User: The target is a carboxymuconolactone decarboxylase-like domain-containing protein from Mycosphaerellales.

Target sequence: MTDRLPPVKREDLPLSEQGSFDSLADLAGNLFGPPEQSPFVYRRASDDAFVGPFPLFLAAPEAGEHSMALFGKIGAIPGLPPDAREVAILTVGAHYQAAYELYAHVNVAKKKVEMAEEIVDAIARGEKPEVMNEECDVAYEAAKYLVGTPGPLPKELWERSMKVFGKQGTVVLVHYVGAYAYTCIMLNAMDCPVPEDE

Starting nanobody, numbered sequentially like the target: EVQLVESGGGLVQAGGSLRLSCAASGFTLSEAITTWYRQAPGKEREWVAAIDIDGNTYYADSVKGRFTISRDNSKNTVYLQMNSLKPEDTAVYYCNVERGTGFFGYDLYWGQGTQVTVSS

Advisor: All structures and outcomes here are computed predictions, not measurements.

User: In the binder's CDR3, T101 rests on target L31, G72 and G75, and D107 forms a salt bridge with target K112. Do T101Q and D107L hurt binding?

Advisor: Yes, they are predicted to hurt it. Q101 only grazes the target, and L107 loses the salt bridge. Either a bulkier side chain or the missing charge could be responsible.

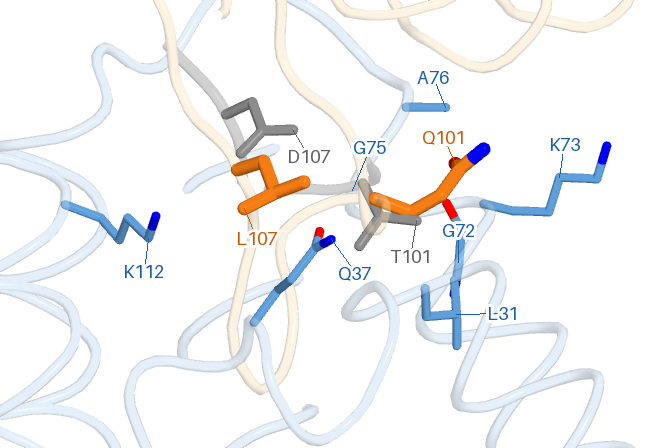
T101Q and D107L near target L31, G75 and K112, with old side chains gray, new ones orange and target residues blue. In every panel, a dashed line is a polar contact in that particular model; the text follows the consensus of the predictions, so the two can differ.

User: Binder L108 lies against target P82 and V113. Is T101G with L108N an improvement over the parent sequence?

Advisor: No, a predicted step backward. No reliable bound structure emerges, so the cause is uncertain, though both mutations remove nonpolar surface.

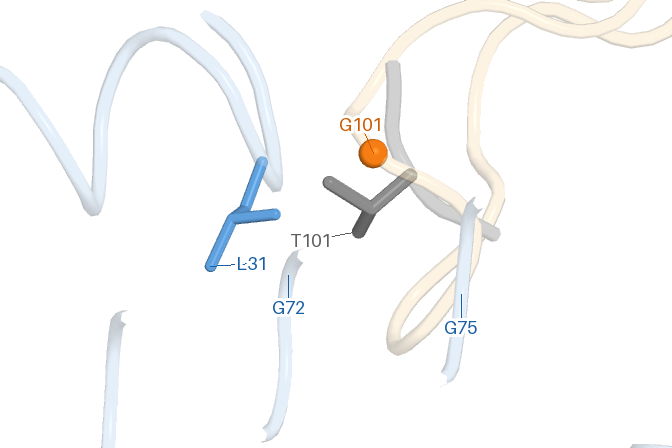
T101G beside target L31, G72 and G75.

User: Binder D52, in CDR2, grazes target A76, and G105, in CDR3, grazes L31 and F32. With D52S and G105F, should we expect improvement?

Advisor: Yes, improvement is expected, and this becomes the parent sequence. S52 still grazes A76 and F105 finds no stable contact. Binder T101 gains a hydrogen bond to the backbone of target L31, and F104 reaches target F40, so the benefit may be indirect.

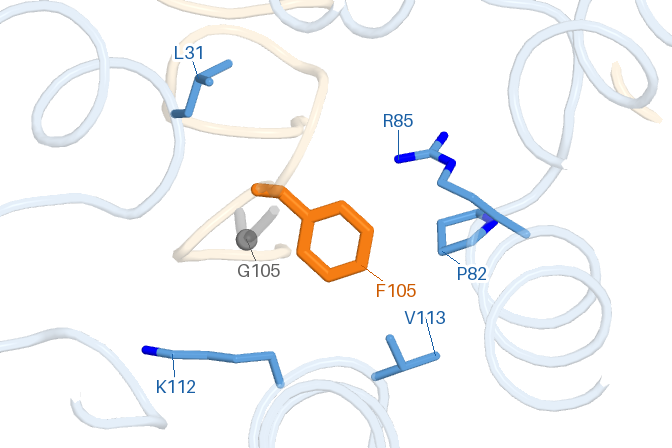
G105F with target L31, P82, K112 and V113.

User: Binder G102 brushes target G75, R85 and Y176, while F103 nestles among F71, I74, G75, Y176, A179 and Y180. Are G102A and F103Y likely to strengthen binding?

Advisor: No, they probably weaken it. A102 grazes target N30 and G72, and Y103 packs only against L31, F71 and Y180. The added hydroxyl or methyl may keep the ring from seating in this hydrophobic pocket.

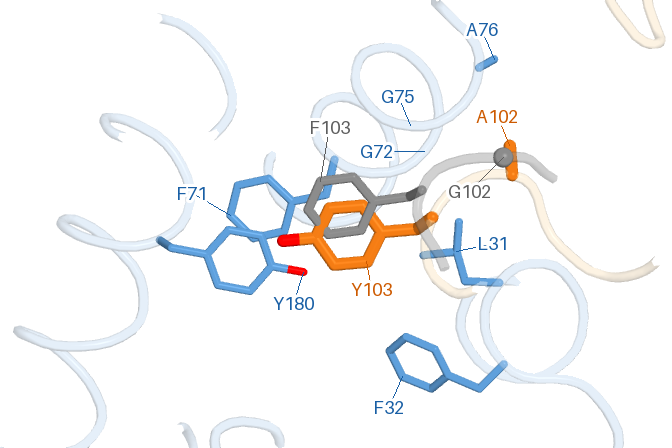
G102A and F103Y near target L31, F71 and Y180.

User: Binder S52 skims target A76, and E98, in CDR3, pairs with target R85. Tell me plainly whether S52I with E98V helps or harms.

Advisor: It harms predicted binding greatly, leaving no trustworthy complex. Valine cannot form the salt bridge, a plausible cause, but S52I may contribute.

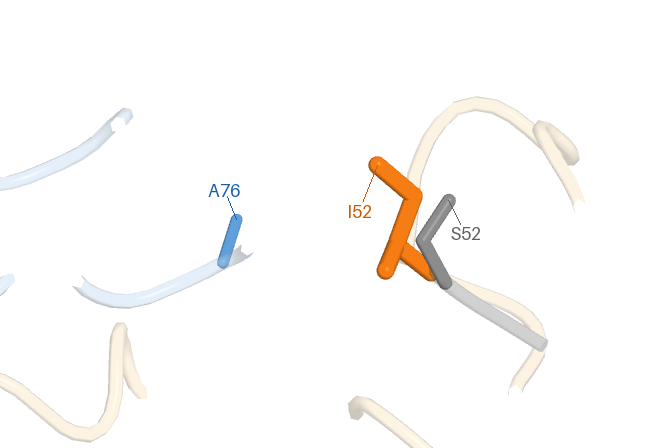
S52I beside target A76.

User: Binder G100 has no stable contact, while F103 occupies its pocket. Do G100A and F103N hurt binding?

Advisor: Yes, severely, by prediction. The binder cannot be placed with confidence. Small, polar asparagine seems a poor substitute for a ring among aromatic residues, although its effect is not isolated.

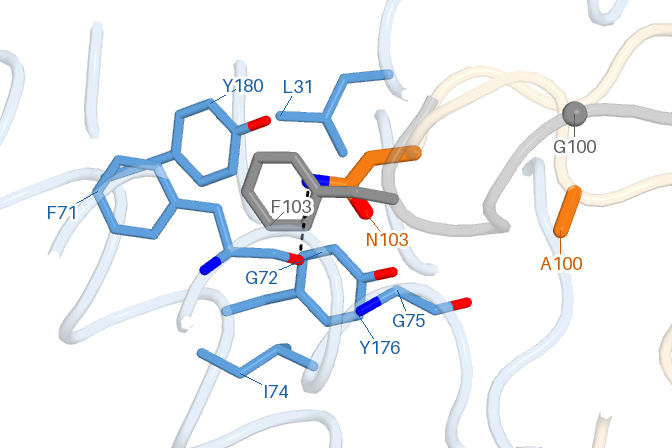
G100A and F103N near target F71, I74, Y176 and Y180.

User: Binder Y106, in CDR3, only brushes target K112 in this parent sequence. Is Y106S with G100D an improvement?

Advisor: No, a large predicted step backward, again without a reliable structure. The sparse original contacts don't explain it; perhaps the loop needs glycine's flexibility at 100.

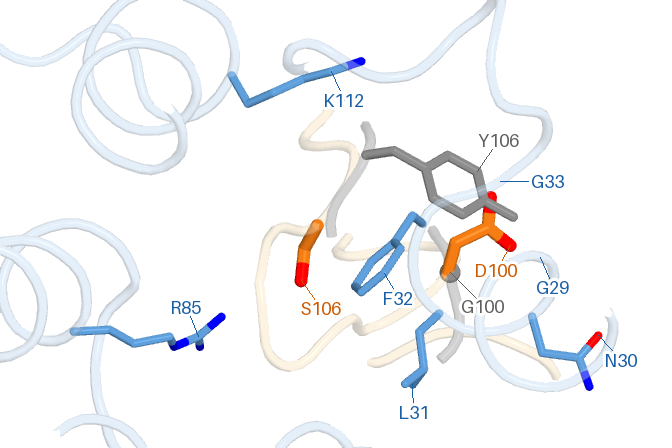
G100D and Y106S near target L31, F32, R85 and K112.

User: Binder T101 touches target L31 and hydrogen-bonds to its backbone. Should we expect T101S to improve things?

Advisor: Yes, improvement is expected, and the mutation is kept. S101 still touches L31, without that hydrogen bond, while binder F104 shifts from target F40 to F71. Dropping a methyl may let the loop settle better.

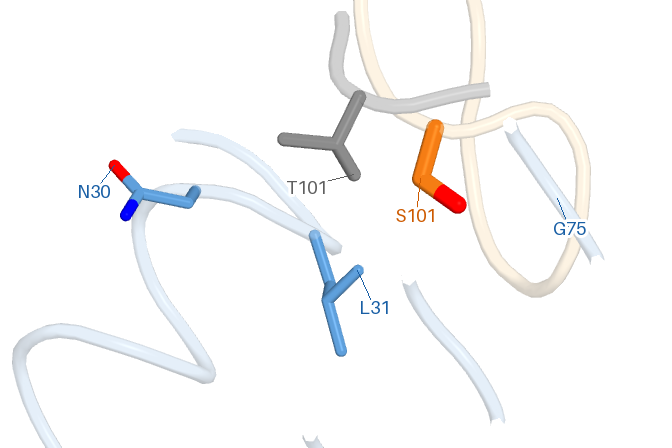
T101S beside target N30, L31 and G75.

User: Binder Y58, in CDR2, lies on target P78 and Q168. Is Y58V likely to strengthen binding?

Advisor: No, it is probably neutral, so the parent sequence stays. Valine keeps both contacts, suggesting that the ring is dispensable.

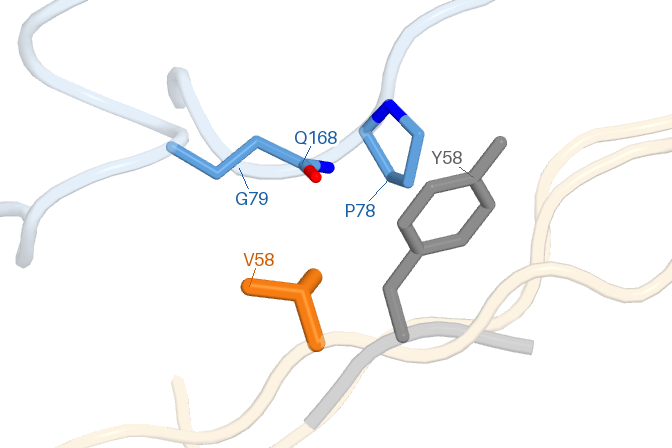
Y58V with target P78, G79 and Q168.

User: Binder I33, in CDR1, contacts target A76 and P78. Y106 now sits against P82, V108 and V113 and hydrogen-bonds to E86. Do I33L and Y106L help or harm?

Advisor: They harm predicted binding. L33 keeps only A76. L106 moves to target F32 and G33, with a backbone hydrogen bond to K112, and binder F104 loses target F71. The rearranged loop may fit less well.

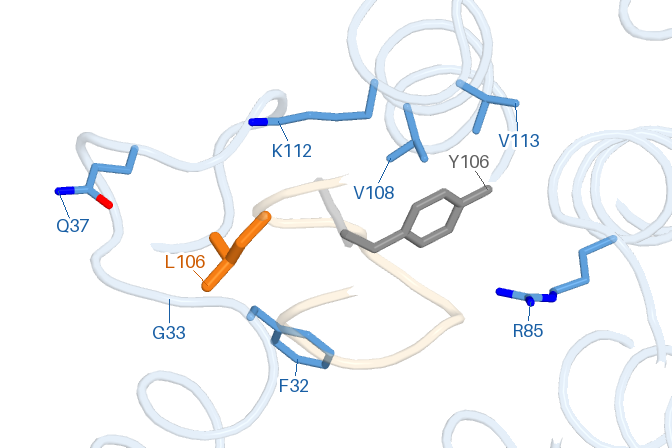
Y106L near target F32, G33 and K112.

User: Binder G102 lightly touches target G75, R85 and Y176, and F104 packs against L31, F32, F71 and Y180. Do G102Q and F104W hurt binding?

Advisor: Yes, the predicted loss is large. Q102 hydrogen-bonds to the backbone of target G75, while W104 keeps F32 but moves to target F40, P53 and Y100. Enlarging both residues may displace the loop's tip.

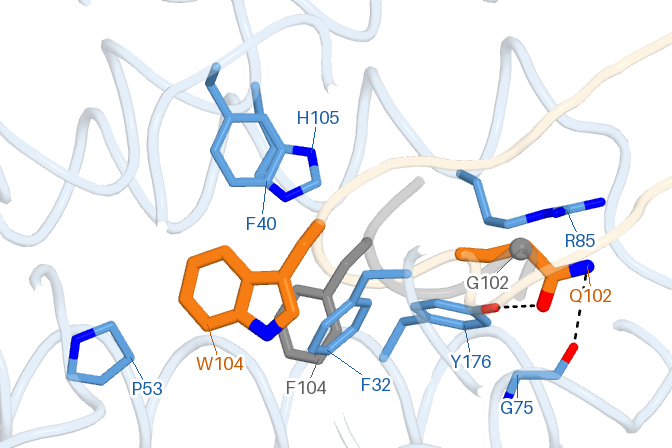
G102Q and F104W near target F32, F40, P53 and G75.

User: Binder N56, in CDR2, makes no lasting contact. Is F104W with N56V an improvement?

Advisor: No, a predicted step backward. V56 stays unengaged. W104 contacts target F32, F40, F54, H105, Y180 and T183 and hydrogen-bonds to Y180. It again leaves F71, which may matter more than the added contacts.

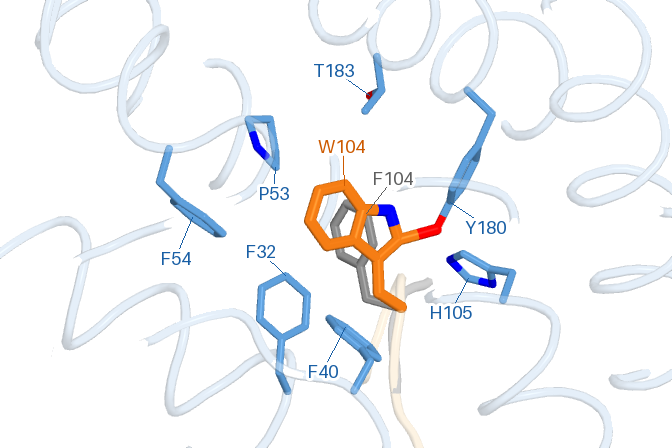
F104W among target F32, F40, H105 and Y180.

User: Binder F103 fills its pocket, and F105 now touches target F32, G33, S38, P39 and K112. Should we expect improvement from F103M with F105M?

Advisor: No, expect a decline. M103 keeps most pocket contacts but loses target A179. M105 moves to target P82 and V113, which binder Y106 vacates. Flexible methionines may hold the loop less firmly than flat rings.

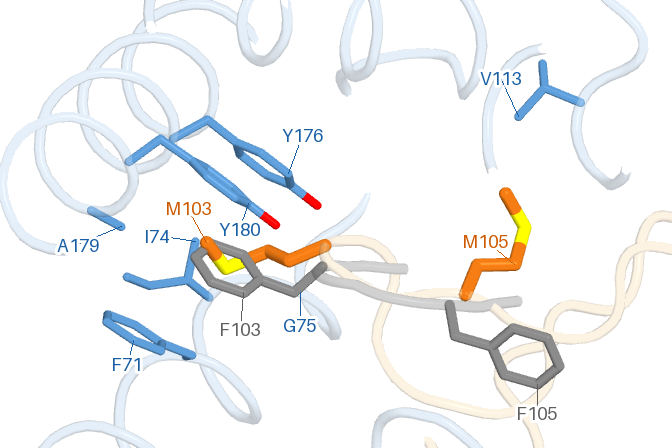
F103M and F105M near target F71, V113, Y176 and Y180.

User: Binder F104 contacts target L31, F32, F71 and Y180, while Y106 contacts P82, E86, V108 and V113. Is F104W with Y106S likely to strengthen binding?

Advisor: Yes, likely, and both are carried forward. W104 sits against target F32, M68 and F71, S106 only skims R85 and K112, and binder F105 gains target F40 and V108. Each mutation fared poorly with other partners, so shrinking 106 may give the neighboring rings room.

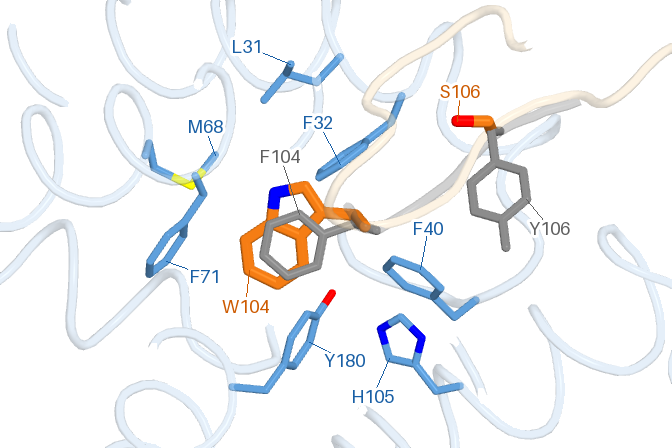
F104W and Y106S near target F32, M68 and F71.

User: Binder D107 still pairs with target K112. Does D107K help or harm?

Advisor: It harms predicted binding greatly. K107 has no stable contact, and binder L108 loses target V113. Replacing an attraction with like charges probably pushes this stretch away.

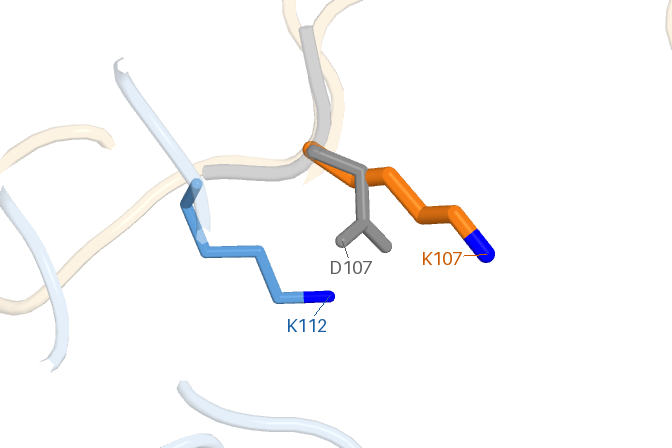
D107K beside target K112.

User: Binder G100 grazes target L31. S101 touches L31 and F32 and shares a backbone hydrogen bond with L31. Do G100I and S101Y hurt binding?

Advisor: Yes, heavily, by prediction. I100 skims target L31 and G75, and Y101 lies on F32 and G33. Binder G102 loses its hydrogen bonds to target R85 and Y176, and F103 loses I74. The extra bulk probably distorts the loop.

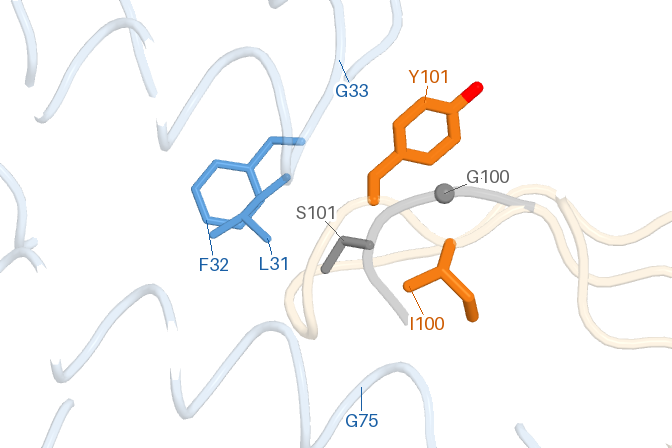
G100I and S101Y near target L31, F32, G33 and G75.

User: Binder I53, in CDR2, has no consistent contact, and Y58 rests on target P78 and Q168. Is I53S with Y58V an improvement?

Advisor: Yes, a predicted improvement, and both are kept. S53 stays unengaged, V58 retains both contacts, and binder framework residue W47 gains target P81. Y58V alone was neutral earlier, hinting at I53S or the combination, but the contacts give no clear explanation.

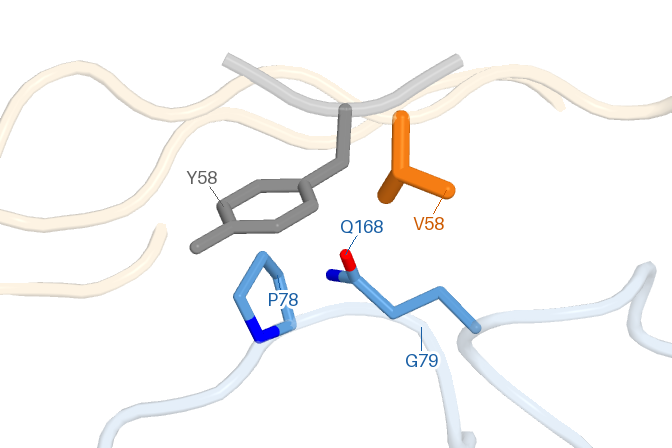
Y58V with target P78, G79 and Q168.

User: Which design is best overall?

Advisor: The one from that last step, predicted to be far better than the start, with a confidently modelled interface. It carries D52S, I53S, Y58V, T101S, F104W, G105F and Y106S.

Final sequence: EVQLVESGGGLVQAGGSLRLSCAASGFTLSEAITTWYRQAPGKEREWVAAISSDGNTVYADSVKGRFTISRDNSKNTVYLQMNSLKPEDTAVYYCNVERGSGFWFSDLYWGQGTQVTVSS

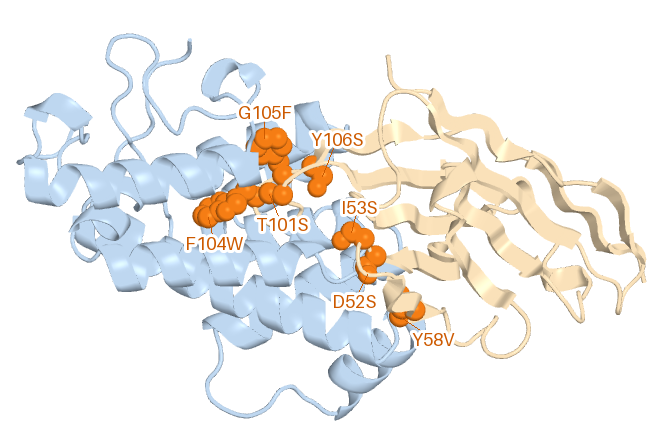
The final complex, with the target pale blue, the binder pale orange and mutated side chains as orange spheres.

User: What does this target want from a binder?

Advisor: The predictions favor an aromatic CDR3 tip. Binder F103 fills the pocket of target F71, I74, Y176, A179 and Y180, W104 meets F32, M68 and F71, and F105 covers S38 to F40 and V108. Small residues flank them: glycines at 100 and 102, serine at 101, and serine at 106 when paired with W104.

Acidic binder residues E98 and D107 pair with target R85 and K112. Binder I33, V58 and L108 add nonpolar contacts around target P78, P82 and V113, while framework Y37 and W47 cover P81.

The predictions argue against a positive charge at binder 107. With less certainty, since these mutations came in pairs, they also disfavor bulk at 100 to 102, replacing F103, and removing either salt bridge.